# Mutating a minibinder against valosin containing protein lysine methyltransferase

Our target is valosin containing protein lysine methyltransferase.

Target sequence: MAGFVRELERRAGPALRLEQRAAGGVGSVVWDAALVLAKFLETGACPLARRHVLELGAGTGAVGIMAATLGANVTVTDLEELQELLMVNIENNKHLVTGSVRAKVLKWGEDVTEFQPPPDYILMADCIYYEESLEPLLKTLKDLTGPDTCVLCCYEQRTMGKNPEIERKYFELLQRDFELETIPLDKHDEEYRSEDIHILNIHRKSTDKQEMQGGCQKEFQCPDPAIHE

Starting binder sequence: MKKTLYIRSEGMNVTVKADDEGNFELTMDDPEDPELGAEFEKDLDFDIYVYFGFKKEAGETLDEYILDMFDVEIEVEEE

This is the structural model for those sequences.
Amino acid sequence: MAGFVRELERRAGPALRLEQRAAGGVGSVVWDAALVLAKFLETGACPLARRHVLELGAGTGAVGIMAATLGANVTVTDLEELQELLMVNIENNKHLVTGSVRAKVLKWGEDVTEFQPPPDYILMADCIYYEESLEPLLKTLKDLTGPDTCVLCCYEQRTMGKNPEIERKYFELLQRDFELETIPLDKHDEEYRSEDIHILNIHRKSTDKQEMQGGCQKEFQCPDPAIHE
Amino acid sequence: MKKTLYIRSEGMNVTVKADDEGNFELTMDDPEDPELGAEFEKDLDFDIYVYFGFKKEAGETLDEYILDMFDVEIEVEEE
Repeated sequence: MAGFVRELERRAGPALRLEQRAAGGVGSVVWDAALVLAKFLETGACPLARRHVLELGAGTGAVGIMAATLGANVTVTDLEELQELLMVNIENNKHLVTGSVRAKVLKWGEDVTEFQPPPDYILMADCIYYEESLEPLLKTLKDLTGPDTCVLCCYEQRTMGKNPEIERKYFELLQRDFELETIPLDKHDEEYRSEDIHILNIHRKSTDKQEMQGGCQKEFQCPDPAIHE
Repeated sequence: MKKTLYIRSEGMNVTVKADDEGNFELTMDDPEDPELGAEFEKDLDFDIYVYFGFKKEAGETLDEYILDMFDVEIEVEEE
């Protein structure tokens, strides 16, 4: 199997080196949304040190490994066929990790008991593209999220064919159970901004809107996750 | 086994050569609208990766997947 390396520069220290697989399908290549999200994490907008982080659809692991270099305790997840690639990329970058990172299989829509308790953050880059996965992904998000879980979803908007319809359907379904907030483009990393690539902050819905009328979220901020045991 | 797909849509002509192992090459002829052509090339390239990641195992052919996702005409040539 032929592979090739993508380097992702870091603000502090050597670049990540991410193996890719040319013939390994959509999950085996670093896409721009993964770069945008990884660089957003590096801005420090979300406190990650010692936080529990789960990545869905990790692919090459670019985002989750970046989070681990920022001190997070990360589980990157994808299908069985991506596990070798994830483990290679973890091994090749383990000298840069200050938190922890491990790879686990997670097929969307299946049991999530091994991932309890709810993480502080769930990371998703370009997970919204395959229509048959939309309902399973939503179920997985509902099963994994707690009241304080922050989901960061980064995606590249695609305008051709059925892609806009797939995207619209997903966000319509998601909004039934979650509140979505767009992270303004000026909060993205200055060098990794694109008008076609969006980052959403996603949270479980509050059942009582009156408690939110005090202006608690006038500007984007990641929730300050409580580190409590 | 290799396939060549000749894909045509609204002044855009794309050739995709693919094998059974998930290797492919995408080449677009000079499109009438360069901005639309670039967008189509980008989205088609991504969706071919999606096909090899998910739809091939479900028994769908690459040309069937592309026809379902995009409003195009396709001619298939097999070796």

Every structure and outcome here reflects a computed view of the interface, and none comes from an experiment.

1. We begin with G22I/L36K/F46E/F70I, and what these mutations do to predicted binding is weaken it drastically. In the starting binder, Phe46 rests against the target's Val26, Trp31, Tyr129 and Arg158, while Leu36 and Phe70 lean on target Met160. The variant cannot be placed reliably on the target. A carboxylate in Phe46's largely hydrophobic site is a plausible culprit, but four simultaneous changes leave that open. The starting design remains the incumbent.

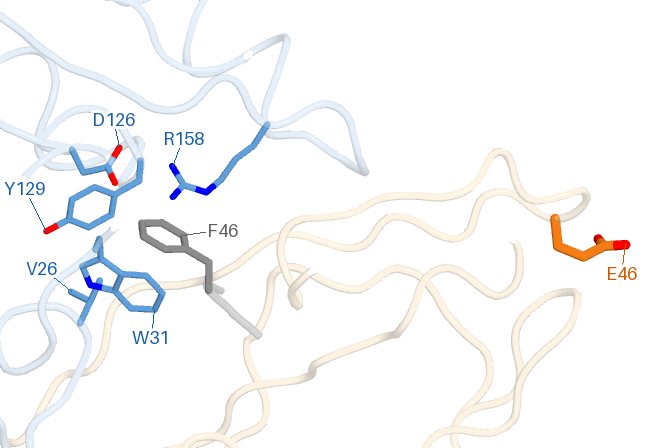
F46E, laid onto the earlier design's pose, with the old side chain gray, the new one orange, and target Val26, Trp31, Tyr129 and Arg158 blue. Only one of the repeated predictions is pictured each time, with dashes for its possible hydrogen bonds; the description keeps to bonds found in a majority of the models.

2. In this binder, F46V alone sharply reduces predicted binding. Again no trustworthy binding arrangement emerges, so we have no new contacts to inspect. Valine is hydrophobic, but it is short and branches close to the backbone, and it probably cannot span the site between target Val26, Trp31, Tyr129 and Arg158 as the ring does. We keep Phe46.

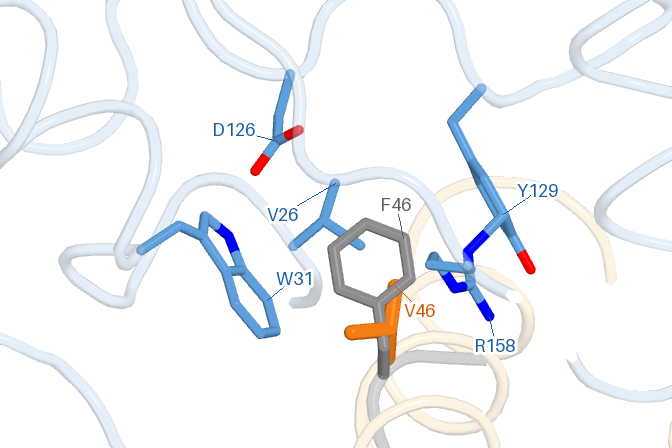
F46V among target Val26, Trp31, Tyr129 and Arg158.

3. With F70Y in place, the binder is predicted to outperform the incumbent. This loop residue still lies against target Met160 and Gly161, and its new hydroxyl comes with a hydrogen bond to target Asn163. The benefit may lie in keeping the ring's contacts while offering a polar group to a polar neighbour. This variant becomes the incumbent.

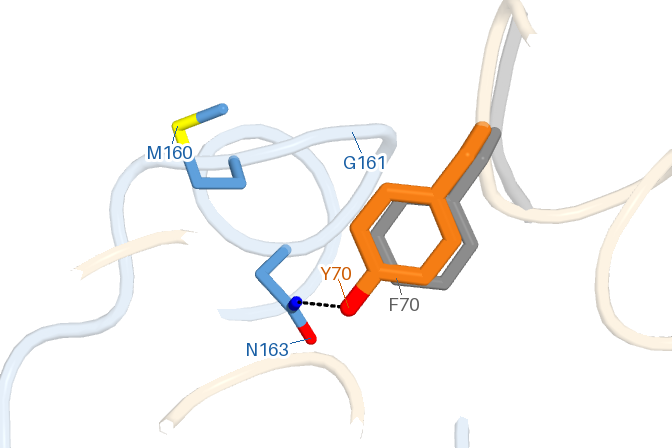
F70Y beside target Met160, Gly161 and Asn163.

4. What Y49H does to modelled binding is leave it about as it is. The binder's Tyr49 touches target Gly25, Val26, Val29 and Trp31. Histidine gives up Val29 but keeps the others, along with the hydrogen bond between its backbone and that of Val26. A smaller ring seems sufficient here, but it offers no gain, and Tyr49 stays.

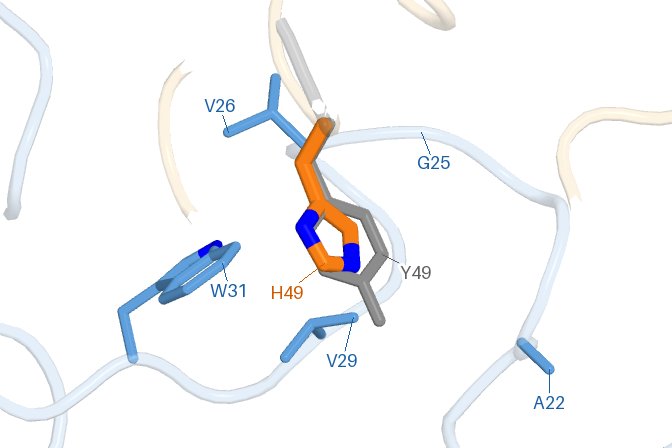
Y49H near target Gly25, Val26, Val29 and Trp31.

5. In this binder, F46M reduces predicted binding. Methionine still reaches target Trp31, Tyr129 and Arg158, but trades Val26 for Asp126. The binder also loses Tyr49's backbone hydrogen bond and Val50's contact, both with target Val26, although its Asp47 gains a salt bridge to target Arg158. A flexible chain appears to be only a partial substitute for the flat ring, and the incumbent stands.

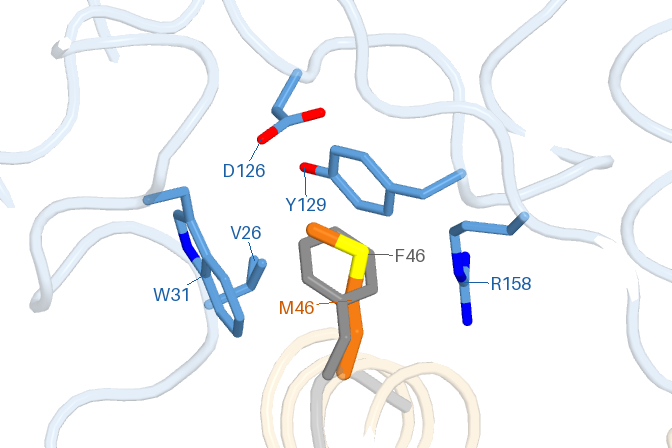
F46M with target Val26, Trp31, Asp126, Tyr129 and Arg158.

6. With K42H/D47N/F54M/M69W in place, the binder is expected to fall far behind the incumbent. His42 replaces a salt bridge to target Glu156 with a hydrogen bond, and Asn47 only grazes target Asn163, to which aspartate was hydrogen-bonded. Met54 keeps target Tyr130 but lets go of Val26 and Tyr129. Trp69 touches more of the target, yet loses the backbone hydrogen bond to its Lys162. Any of these losses could matter, and none of the mutations is kept.

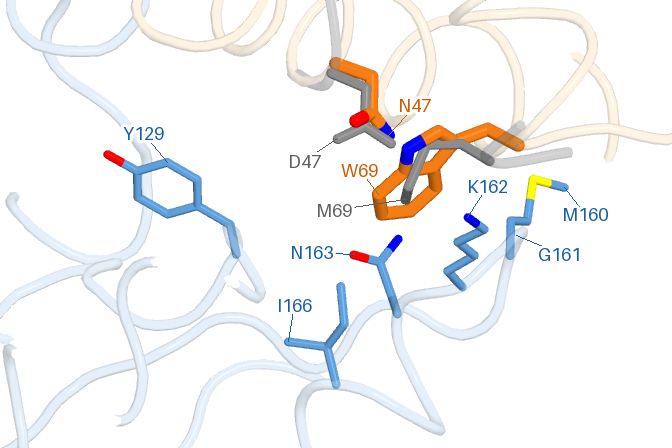
M69W and D47N near target Gly161, Lys162, Asn163 and Ile166.

7. What F40Y does to predicted binding is very little. Either ring sits against target Met160, and the added hydroxyl finds no bonding partner on the target. Elsewhere, binder Tyr70 loses its hydrogen bond to target Asn163 at no evident cost, so that bond may not fully explain round 3. We stay with Phe40.

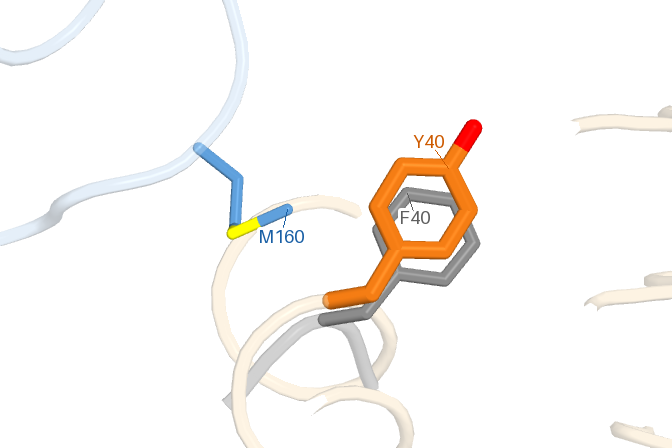
F40Y next to target Met160.

8. In this binder, N23Y/E39Q/A58I/E60M boosts predicted binding. Tyr23 settles against target Ala22 and Ala23, where asparagine hardly reached, and Ile58 meets target Tyr130, which alanine did not. Gln39 stays against target Met160 and gives up a hydrogen bond to Thr159, but removes a negative charge near target Asp196. Met60 makes no lasting contact, and binder Lys55 loses its contact with target Tyr130 and its salt bridge to Glu132. Added nonpolar contact and reduced repulsion may both help, though we cannot separate them. All four mutations pass into the new incumbent.

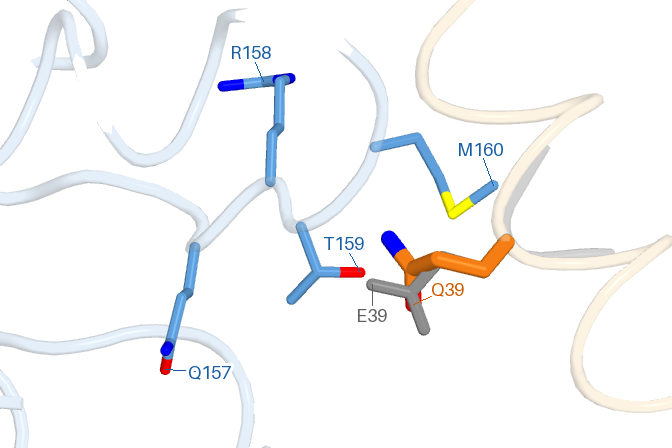
E39Q alongside target Gln157, Arg158, Thr159 and Met160.

9. With F46W/D47M/G53Q/D68N in place, the binder is predicted to underperform the incumbent by a wide margin. No dependable complex emerges. Tryptophan may be too bulky for Phe46's site, methionine cannot reproduce Asp47's hydrogen bond to target Asn163, and glutamine might crowd target Gly25 and Val26. Asn68 also lacks the charge for a salt bridge to target Lys162. We cannot apportion the blame, and the set is dropped.

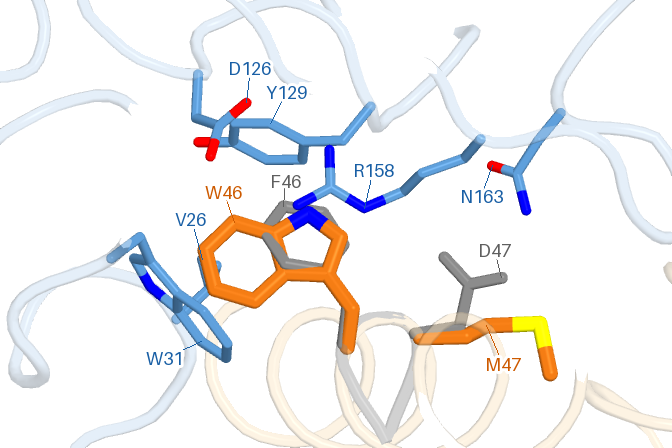
F46W and D47M, laid onto the earlier design's pose, with target Val26, Trp31, Tyr129, Arg158 and Asn163.

10. What E21S/Q39E/Y49G/E57D does to computed binding is weaken it. Gly49 preserves the backbone hydrogen bond to target Val26 but loses all the ring's packing against Gly25, Val26, Val29 and Trp31. Glu39 regains its bond to target Thr159, together with the like charge near Asp196. Binder positions 21 and 57 remain peripheral. The missing ring and the restored repulsion are both reasonable suspects, and the incumbent holds.

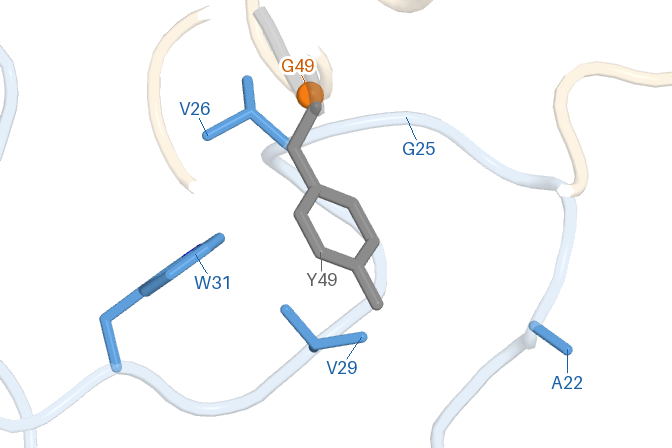
Y49G near target Gly25, Val26, Val29 and Trp31.

11. In this binder, E21L/L36Y/F54V/I58F does not appreciably alter predicted binding. Tyr36 takes over the contact with target Met160, and Phe58 the one with target Tyr130, while Leu21 stays at the fringe. The smaller Val54 keeps target Tyr130 but loses Tyr129, and binder Tyr70's hydrogen bond disappears again. These positions look tolerant, although gains and losses could be cancelling. Nothing is carried forward.

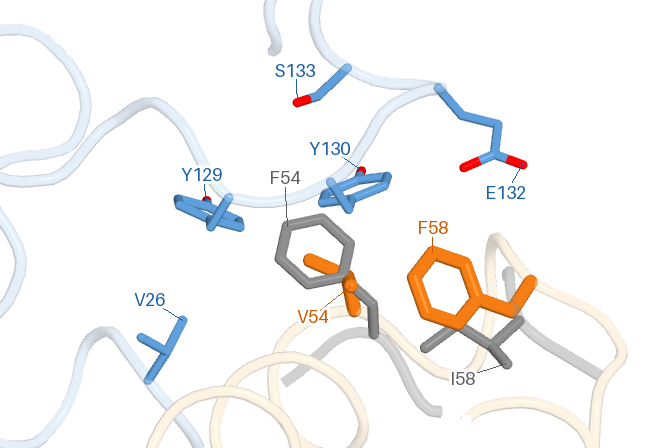
F54V and I58F with target Tyr129, Tyr130, Glu132 and Ser133.

12. With K42R/D43E/G53T/E57M in place, the binder trails far behind the incumbent in predicted binding, and its position on the target becomes uncertain. In the incumbent, Asp43 hydrogen-bonds to the backbone of target Thr159 and Met160, and Lys42 pairs with target Glu156. Both replacements preserve charge but add length, which could upset that geometry. Thr53 also adds bulk near target Gly25 and Val26, while Met57 replaces a residue that only skims target Tyr130. No single cause is isolated, and we keep the incumbent.

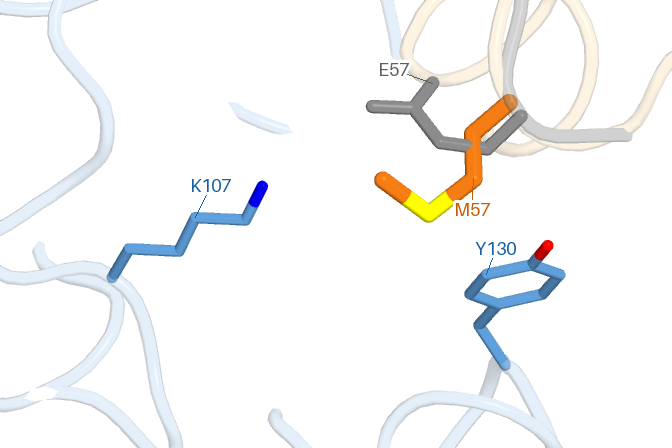
E57M, laid onto the earlier design's pose, with target Lys107 and Tyr130.

13. What F46I does to modelled binding is weaken it severely. Isoleucine retains target Trp31 and Arg158 but loses Val26 and Tyr129, and a new salt bridge from binder Asp47 to target Arg158 does not make up the difference. Like valine, isoleucine branches early and has limited reach, which may be why both fare worse than methionine. Phe46 remains.

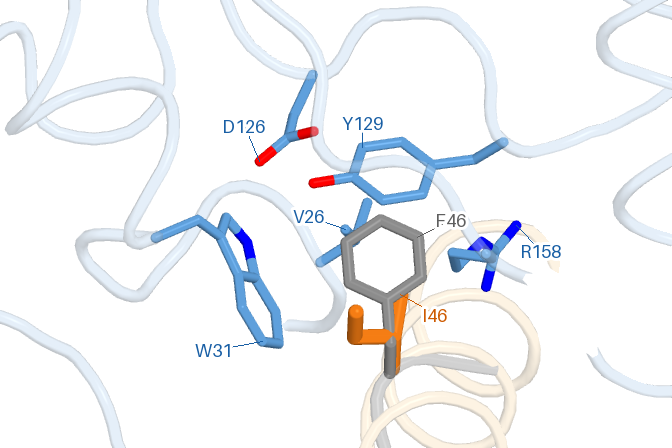
F46I among target Val26, Trp31, Tyr129 and Arg158.

14. In this binder, D47K greatly reduces expected binding. Asp47 hydrogen-bonds to target Asn163, whereas the lysine variant yields no credible bound structure. Rounds 5 and 13 show that this position is also within reach of target Arg158, so reversing the charge probably adds repulsion as well as removing a hydrogen bond acceptor. We retain Asp47.

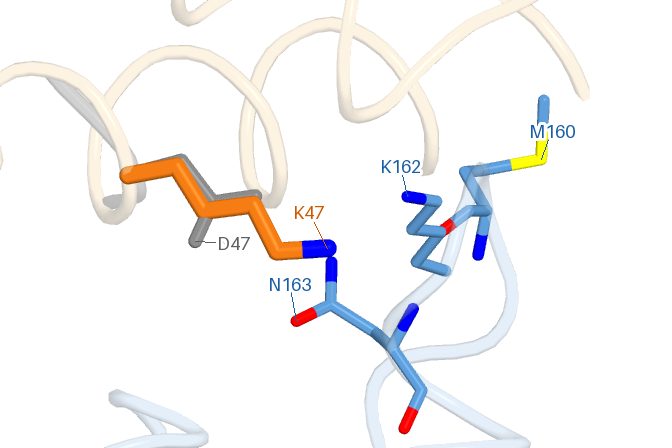
D47K, laid onto the earlier design's pose, with target Met160, Lys162 and Asn163.

15. With D68S in place, the binder roughly matches the incumbent in predicted binding. Asp68 makes a salt bridge and a backbone hydrogen bond with target Lys162, which serine merely brushes. Binder Tyr23 also loses contact with target Ala23. The contacts do not explain why these losses cost so little. The incumbent is unchanged.

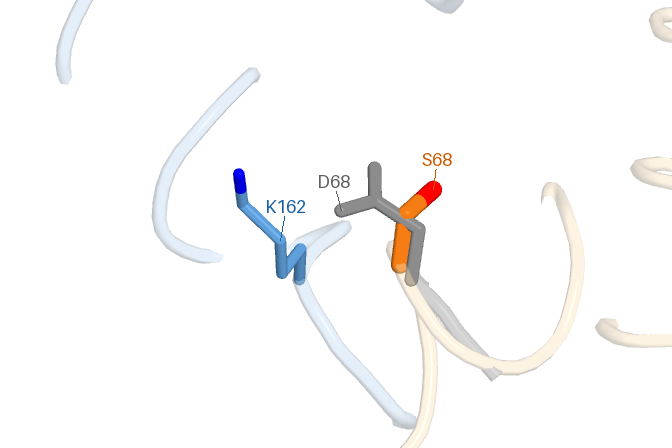
D68S beside target Lys162.

The best design overall is the incumbent from round 8. It carries N23Y/E39Q/A58I/E60M/F70Y, has a confidently modelled interface, and is predicted to bind far better than the starting design.

Final binder sequence: MKKTLYIRSEGMNVTVKADDEGYFELTMDDPEDPELGAQFEKDLDFDIYVYFGFKKEIGMTLDEYILDMYDVEIEVEEE

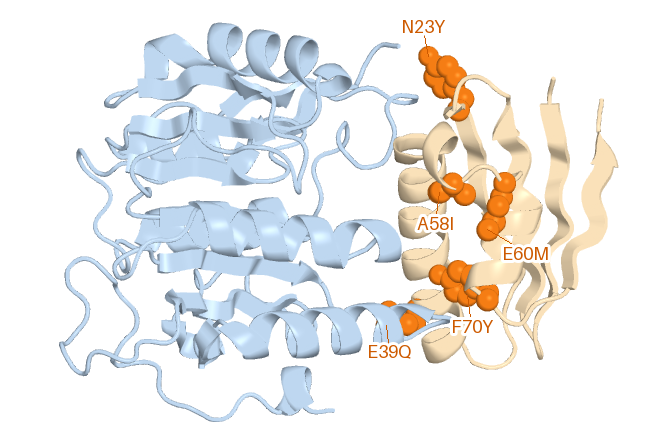
The whole final complex, with the target pale blue, the binder pale orange, and side chains that differ from the start as orange spheres.

So what does this target want? The predictions favor a binder whose first helix presents Phe46 to target Val26, Trp31, Tyr129 and Arg158, with Asp47 next to it accepting a hydrogen bond from target Asn163. Single mutations argue for avoiding valine, isoleucine and methionine at 46, and lysine at 47. At binder position 49, either a tyrosine or a histidine ring serves. Combined mutations suggest, less firmly, keeping that ring, along with the short Asp43 against the target backbone, Lys42 opposite target Glu156 and the tiny Gly53.

Around that core, the predictions favor binder Tyr70 beside target Met160 and Asn163. They also favor, as a group, Tyr23 against target Ala22 and Ala23, hydrophobic Ile58 against target Tyr130, and neutral Gln39 near target Asp196, with Met60 accompanying them in no clear role. Binder positions 40 and 68, and perhaps 36, 54 and 58, allow some variation, which makes them safer places to explore than the middle of the first helix.